# Reshaping a nanobody against a Roadblock/LC7 protein

The nanobody covers a mostly helical surface, formed by both ends of the target chain, where hydrophobic side chains lie among charged and polar ones. The target is a Roadblock/LC7 family protein from the TACK group.

Target: MSVTQNVNENEEKLLNMILGEIPSSRVAIICDHEGNILWNSIRDNTTSYLTVDETKESLKRSIESWEKRDVLSEKIGKGKYAIVAYDKIKRITVPLPNNHLLFVSLEGEEFGNIQNIMTIVNWVEENMPL

Starting binder: EVQLVESGGGLVQTGDSLRLSCAASGSTSPFAVMAWFRQAPGKQRELVARVGLLGATNYADFAKVRFTISRDTAKQTVYLQMSSLRPEDTAVYYCAVELPSDEYWGQGTQVTVSS

Structure prediction before any mutation:
Amino acid sequence: MSVTQNVNENEEKLLNMILGEIPSSRVAIICDHEGNILWNSIRDNTTSYLTVDETKESLKRSIESWEKRDVLSEKIGKGKYAIVAYDKIKRITVPLPNNHLLFVSLEGEEFGNIQNIMTIVNWVEENMPL
Amino acid sequence: EVQLVESGGGLVQTGDSLRLSCAASGSTSPFAVMAWFRQAPGKQRELVARVGLLGATNYADFAKVRFTISRDTAKQTVYLQMSSLRPEDTAVYYCAVELPSDEYWGQGTQVTVSS
């Protein structure tokens, strides 16, 4: 018996908005709760630092971390985003309402990009239910 | 229903500037995209410029130097500042906006540039 993942076309629009609106965004991915990549958008001429397998393993770790973070939600509210900054890139993950995970890789040192990502995510959730 | 009202068109001379405005009503949320297109007689409608939710812009090659798009989200209004106008810029200019599943177009405003 095969498992069919539901693919939401509004998620592709979300990724396109992120890459179109945020110049420092390099890669945007949506994956399911098992780390399977459902949508993937990459800016042209972007350096690939990680292999596909390394990316998938990182997504799985992010999902597991979000599961642990969710334990606190009854006391301090729903988690919004997590950021891990490296010398070359920042990696942000955002849990989505449909039990998917948004991942964005950013370059540069601008601090406002996280707020910009969340503005887009919130707009999509209000206007293009996921 | 979303309604778009363009204004600012007219007859001008080569070298002049014009500012087009397009006010949108009928939506409680900001649009994903607001844009200007133009259509000269006998030609296909073509993009002039677009501006996204966070202000990211894209321009057609002919517009990159001479035209500037901007939006005022509070007023739900998009602008096109055109400078150094040339006779080949003569066209009907259309405002367009994009919501997730729909796009909406204005009726257009005529810009005519004489020698």
């Amino acid at each position: 018996m095969s498992v069919t993942q539901n693919v939401n076309e509004n998620e592709e629009k979300l990724l396109n908005m992120i890459l179109g609106e945020i110049p420092s965004s390099r890669v945007a991915i949506i994956c399911d709760h098992e780390g399977n990549i459902l949508w993937n958008s990459i800016r042209d001429n972007t350096t690939s630092y990680l292999t596909v397998d390394e990316t998938k393993e990182s997504l799985k770790r992010s999902i597991e971390s979000w599961e642990k973070r969710d334990v606190l939600s009854e006391k301090i509210g729903k988690g919004k985003y997590a950021i891990v900054a490296y010398d070359k890139i920042k990696r942000i993950t955002v849990p989505l309402p449909n039990n998917h995970l948004l991942f964005v890789s950013l370059e540069g040192e601008e601090f406002g990009n996280i707020q910009n990502i969340m503005t887009i995510v919130n707009w999509v959730e209000e206007n293009m239910p996921l | 229903e979303v309604q778009l009202v363009e204004s600012g068109g007219g007859l001008v001379q080569t070298g002049d500037s014009l500012r087009l405005s397009c006010a949108a009503s009928g939506s409680t949320s900001p649009f994903a995209v607001m844009a200007w297109f133009r259509q000269a007689p006998g030609k296909q409608r073509e993009l002039v410029a677009r501006v996204g939710l966070l202000g990211a812009t894209n321009y057609a090659d002919f517009a990159k130097v001479r035209f500037t798009i901007s939006r005022d989200t509070a007023k739900q209004t998009v602008y096109l500042q055109m400078s150094s106008l040339r006779p080949e810029d003569t066209a009907v200019y259309y405002c367009a906006v994009e919501l997730p599943s729909d796009e909406y177009w204005g009726q257009g405003t005529q810009v005519t540039v004489s020698s």

All structures and binding effects here are computed predictions, not laboratory measurements. Numbering runs sequentially along each chain, not by an antibody scheme. Every substitution is in the binder, and each variant builds on the running best, initially the starting binder.

## G52N, L53Q and L54I

In CDR2, G52 grazes target E21, while L53 and L54 make backbone hydrogen bonds to it. L53 rests on target M17 and W123, and L54 on target E21, N116, T119 and I120. Is this binder improved by G52N, L53Q and L54I?

It appears not; predicted binding worsens greatly. No reliable pose emerges, perhaps because the substitutions disturb a closely fitted hydrophobic loop.

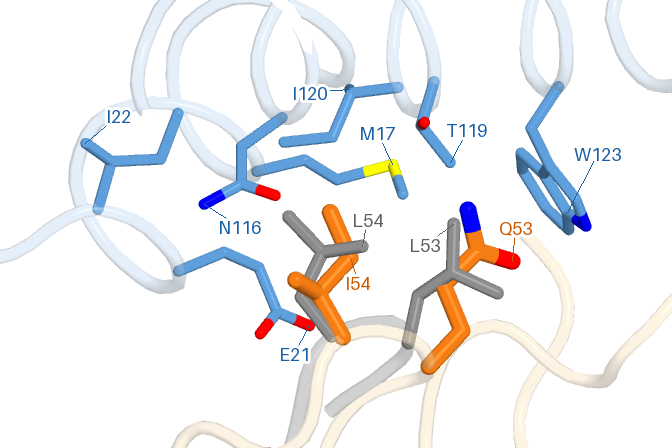
L54I and L53Q overlaid on the earlier pose near target M17, E21 and W123, with old side chains gray, new ones orange and target residues blue. In every panel, a dashed line is a polar contact in that particular model; the text goes by what most predictions agree on, which may be fewer bonds.

## P100V and S101Y

In CDR3, P100 lies against target W123, N127 and M128, with a backbone hydrogen bond to K13, which binder S101 only brushes. What happens to binding when the binder carries P100V and S101Y?

Predicted binding improves, and both substitutions carry forward. V100 gives up target W123, but Y101 hydrogen-bonds to target E9 and N10 and touches M128. Binder E98 gains a salt bridge to target K13. Tyrosine's longer reach plausibly helps, though neither substitution is tested alone.

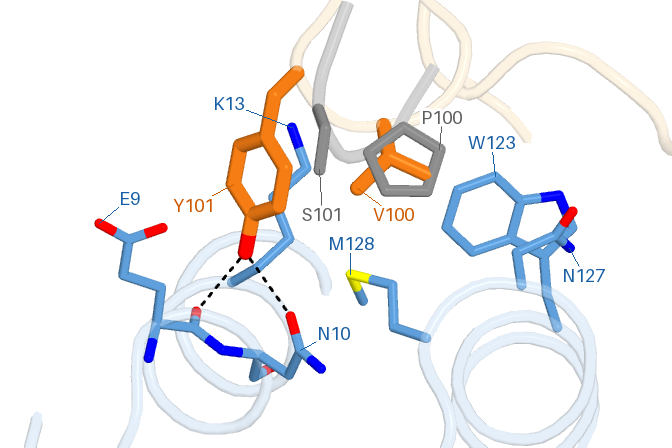
P100V and S101Y beside target E9, N10, K13 and M128.

## L53I and L99F

L53 contacts target M17 and W123, while L99 in CDR3 skims target W123 and N127. Is this a worse binder than the running best after L53I and L99F?

Yes, it is predicted to bind worse. F99 settles against target W123 and N127, but I53 loses target M17 and Y101 loses target M128. The added aromatic packing apparently cannot repay the lost methionine contacts.

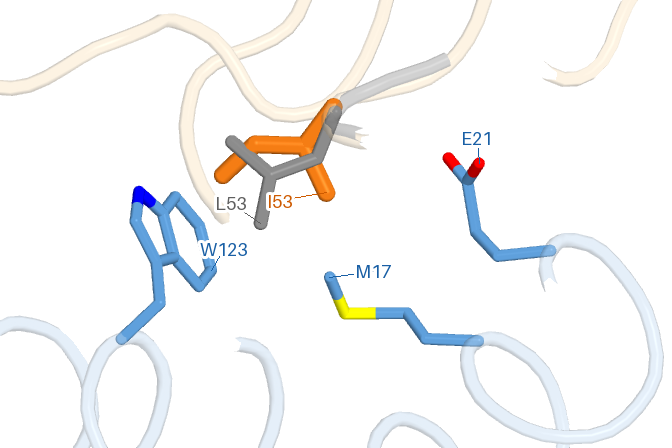
L53I beside target M17, E21 and W123.

## L54H and V100M

L54 nestles among target E21, N116, T119 and I120, and V100 meets target K13, N127 and M128. Is there any binding penalty from L54H and V100M?

Yes, a large predicted penalty, with no dependable placement on the target. Histidine's polar ring may fit poorly in leucine's place, although methionine could share the blame.

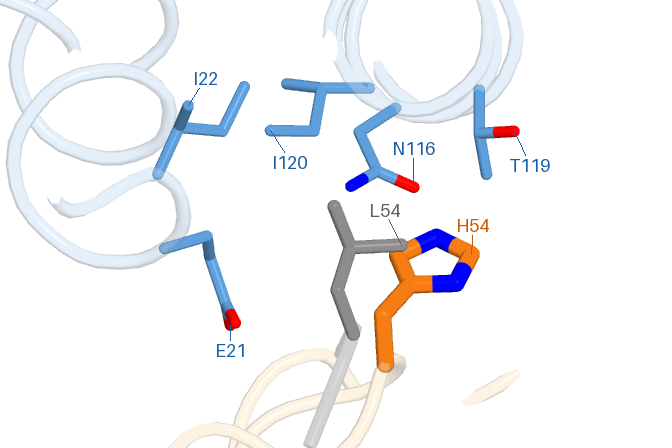
L54H overlaid on the earlier pose near target E21, T119 and I120.

## A56S and Y101E

A56 in CDR2 touches target E21, and Y101 engages target E9, N10 and M128. Would A56S and Y101E tighten or loosen the grip on the target?

Loosen it, by prediction. S56 adds a hydrogen bond to target E21, but E101 finds no lasting partner and L53 loses target M17. The new glutamate may be repelled by target E9.

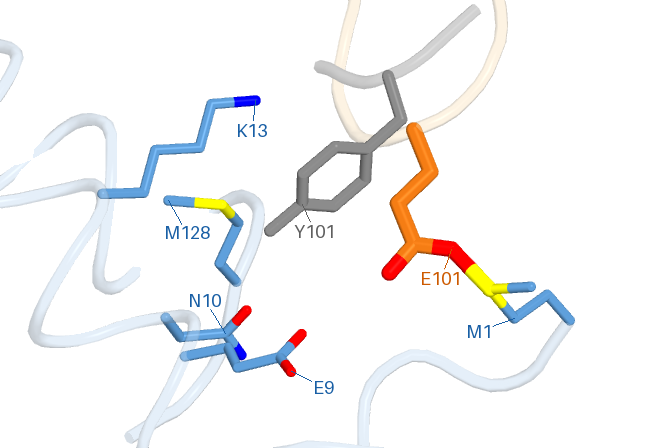
Y101E beside target E9, N10, K13 and M128.

## S29H and G52K

S29 in CDR1 hydrogen-bonds to target N127, and G52 scarcely reaches target E21. How would S29H and G52K change engagement with the target?

They weaken modelled engagement. H29 touches target E126 and N127 without the hydrogen bond. K52 leans on target E21 but forms no salt bridge, while A56 loses its backbone bond there and L53 loses target M17. Added bulk may displace CDR2.

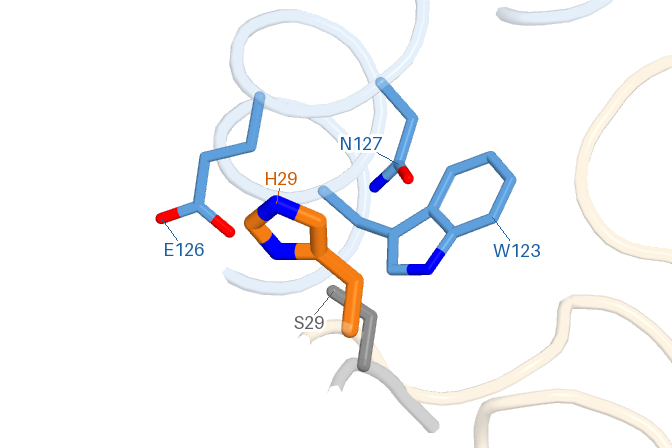
S29H beside target W123, E126 and N127.

## L53I, L54N and L99V

L53 and L54 cover the target patch around M17, I120 and W123, with L99 at its margin. Is this binder improved by L53I, L54N and L99V?

It appears not; computed binding worsens sharply, and no convincing complex forms. Polar asparagine probably replaces leucine poorly against target I120, though its effect is not isolated.

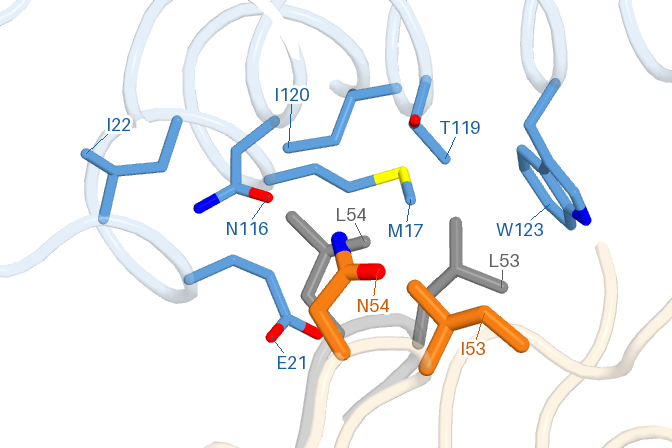
L54N and L53I overlaid on the earlier pose near target M17, I120 and W123.

## P30F and G52H

P30 in CDR1 makes a backbone hydrogen bond to target W123, and G52 lightly touches target E21. What happens to binding with P30F and G52H?

Predicted binding deteriorates severely, leaving the pose uncertain. Proline and glycine often set loop shapes, which large rings might upset.

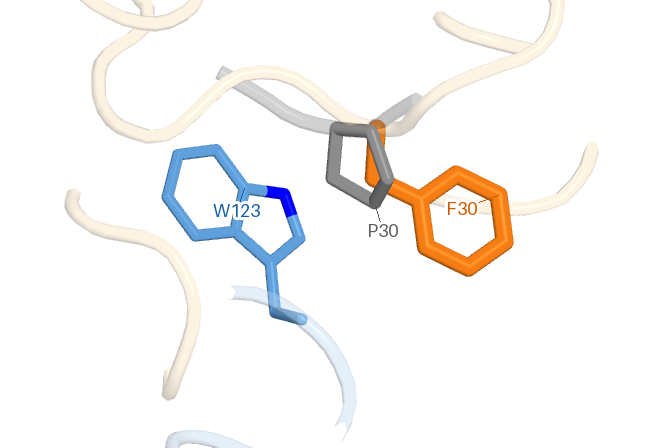
P30F beside target W123.

## L54P and Y101E

L54 combines packing with a backbone bond to target E21, while Y101 bonds to target E9 and N10. Is this a worse binder than the running best after L54P and Y101E?

Yes, it is expected to bind far worse, and no trustworthy pose remains. Proline lacks a backbone NH and may disrupt bonding to target E21, compounding the loss of tyrosine.

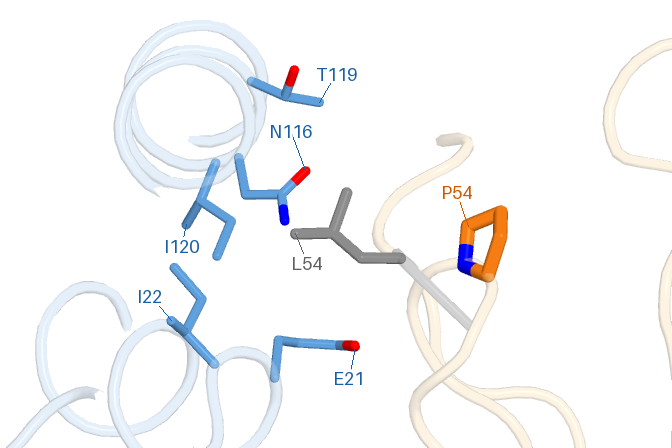
L54P overlaid on the earlier pose near target E21, N116 and I120.

## A56T and Y101R

A56 makes a backbone bond to target E21, and Y101 spans target E9, N10 and M128. Any binding penalty from A56T and Y101R?

None; it is a predicted bonus, and this variant becomes the running best. T56 adds hydrogen bonds to the side chain and backbone of target E21, while R101 keeps only a bond to target N10. Threonine's hydroxyl may explain the gain, though a positive charge near target E9 could also help.

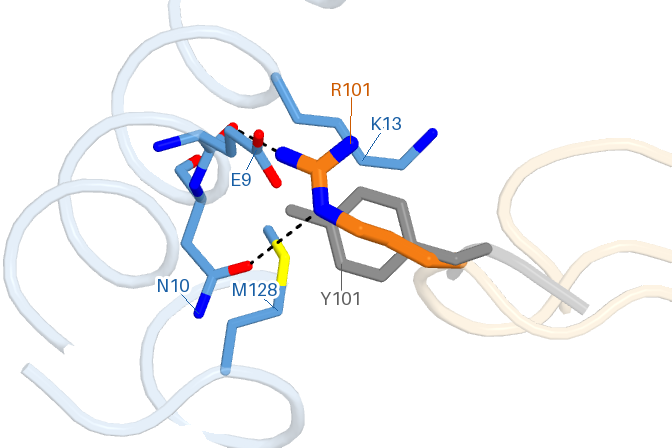
Y101R beside target E9, N10, K13 and M128.

## V100F and R101Y

V100 sits against target N127 and M128, and R101 bonds to target N10. Would V100F and R101Y tighten or loosen the grip?

They are predicted to loosen it. Y101 regains target E9, but F100 loses target N127 and gains nothing. The phenylalanine ring may be unable to seat itself in this version of CDR3.

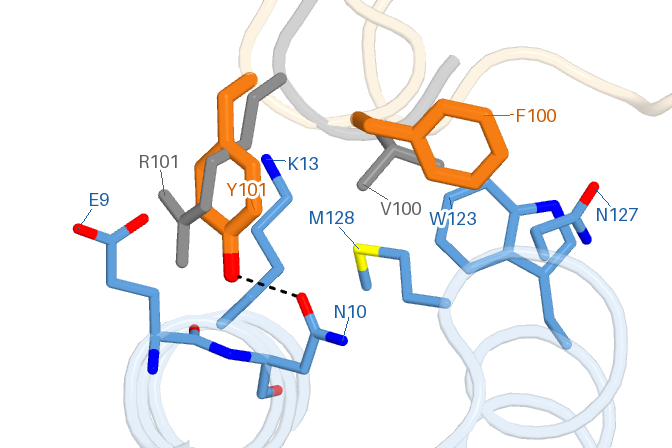
V100F and R101Y beside target E9, N10, N127 and M128.

## T56A and V100P

T56 hydrogen-bonds to target E21, and V100 contacts target K13, N127 and M128. How would T56A and V100P, both reversions, change engagement?

They weaken computed engagement. P100 recovers target W123, but threonine's extra hydrogen bonds vanish, as does the salt bridge from binder E98 to target K13. Those polar links seem to matter more than the recovered packing.

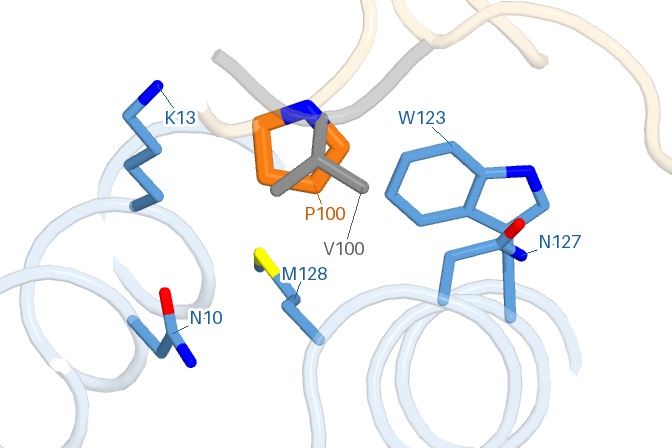
V100P beside target K13, W123, N127 and M128.

## L53E and E98Q

L53 presses against target M17 and W123, and E98 in CDR3 pairs with target K13. Is this binder improved by L53E and E98Q?

It appears not; predicted binding worsens drastically, without a credible pose. Glutamate would bring charge onto a hydrophobic patch beside acidic target E21, and neutral glutamine cannot form a salt bridge. Either could be responsible.

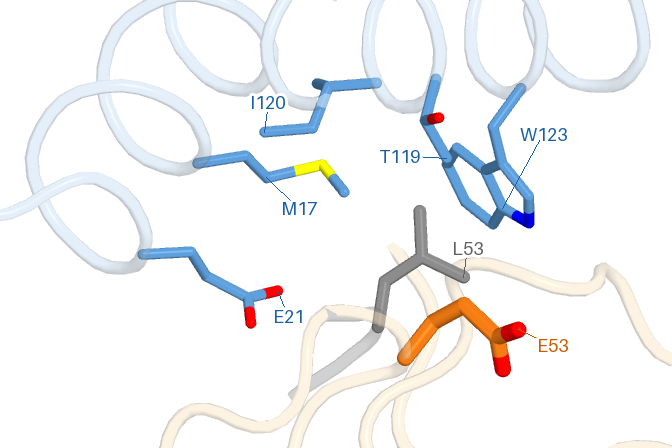
L53E overlaid on the earlier pose near target M17, E21 and W123.

## L54V, L99G and V100F

L54 contacts target E21, I22, N116, T119 and I120. L99 hardly meets the target, and V100 touches target K13, N127 and M128. What happens to binding with L54V, L99G and V100F?

Modelled binding improves, and all three substitutions carry forward. F100 now nestles among target N10, K13, W123, V124, N127, M128 and P129. V54 gives up only target I22, and L53 gains target T119. Since phenylalanine made little contact alongside L99, glycine may free the loop to seat the ring, although positions 54 and 101 also differ from that earlier variant.

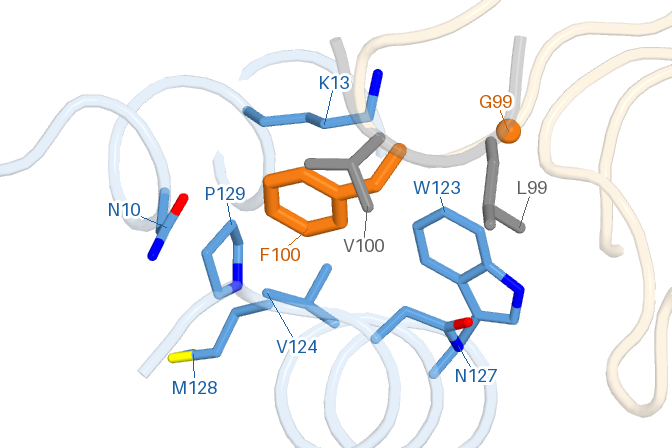
V100F and L99G beside target K13, W123, V124 and M128.

## A32V and V54I

A32 in CDR1 touches target W123, and V54 fits against target E21, N116, T119 and I120. Is this a worse binder than the running best after A32V and V54I?

Yes, it is predicted to bind far worse. V32 reaches target M17, but L53 loses that contact, I54 loses target I120, and binder G55 loses its backbone bond to target E21. Even modest extra bulk may push CDR2 out of place.

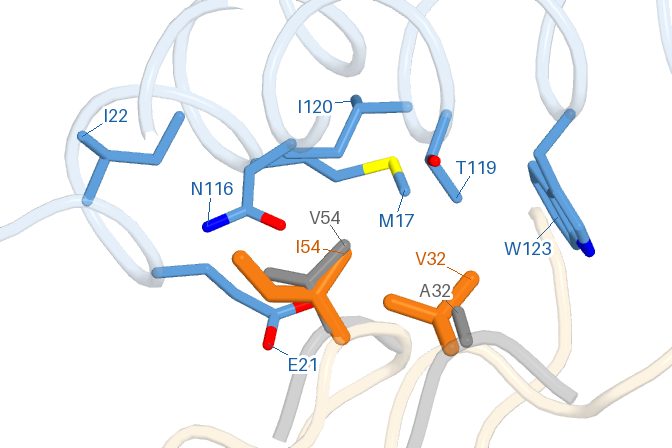
V54I and A32V beside target M17, E21, I120 and W123.

## What this target wants

The overall best is the L54V, L99G and V100F variant. Relative to the start, it carries L54V, A56T, L99G, P100F and S101R, and it is predicted to bind far better, with a confidently modelled interface.

Final binder: EVQLVESGGGLVQTGDSLRLSCAASGSTSPFAVMAWFRQAPGKQRELVARVGLVGTTNYADFAKVRFTISRDTAKQTVYLQMSSLRPEDTAVYYCAVEGFRDEYWGQGTQVTVSS

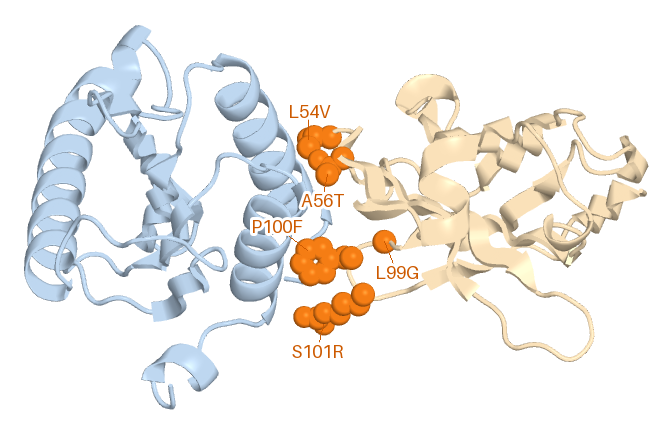
The final complex, with the target pale blue, the binder pale orange and side chains that differ from the start as orange spheres.

The predictions favor a CDR2 that surrounds target E21 with hydrogen bonds while covering target M17, I120 and W123. That means glycine at binder position 52, leucine at 53, valine or leucine at 54, and threonine at 56. In CDR3, they favor glutamate at 98 for target K13, phenylalanine at 100 paired with glycine at 99, and a long hydrogen-bonding residue at 101, arginine or tyrosine, for target N10. In CDR1, they favor keeping the compact S29, P30 and A32 against target W123 and N127.

They disfavor bulk at 52 or those CDR1 positions, polar residues or isoleucine at 53 and 54, proline at 54, and negative charge at 101. Because the substitutions always come in groups, each preference remains an inference.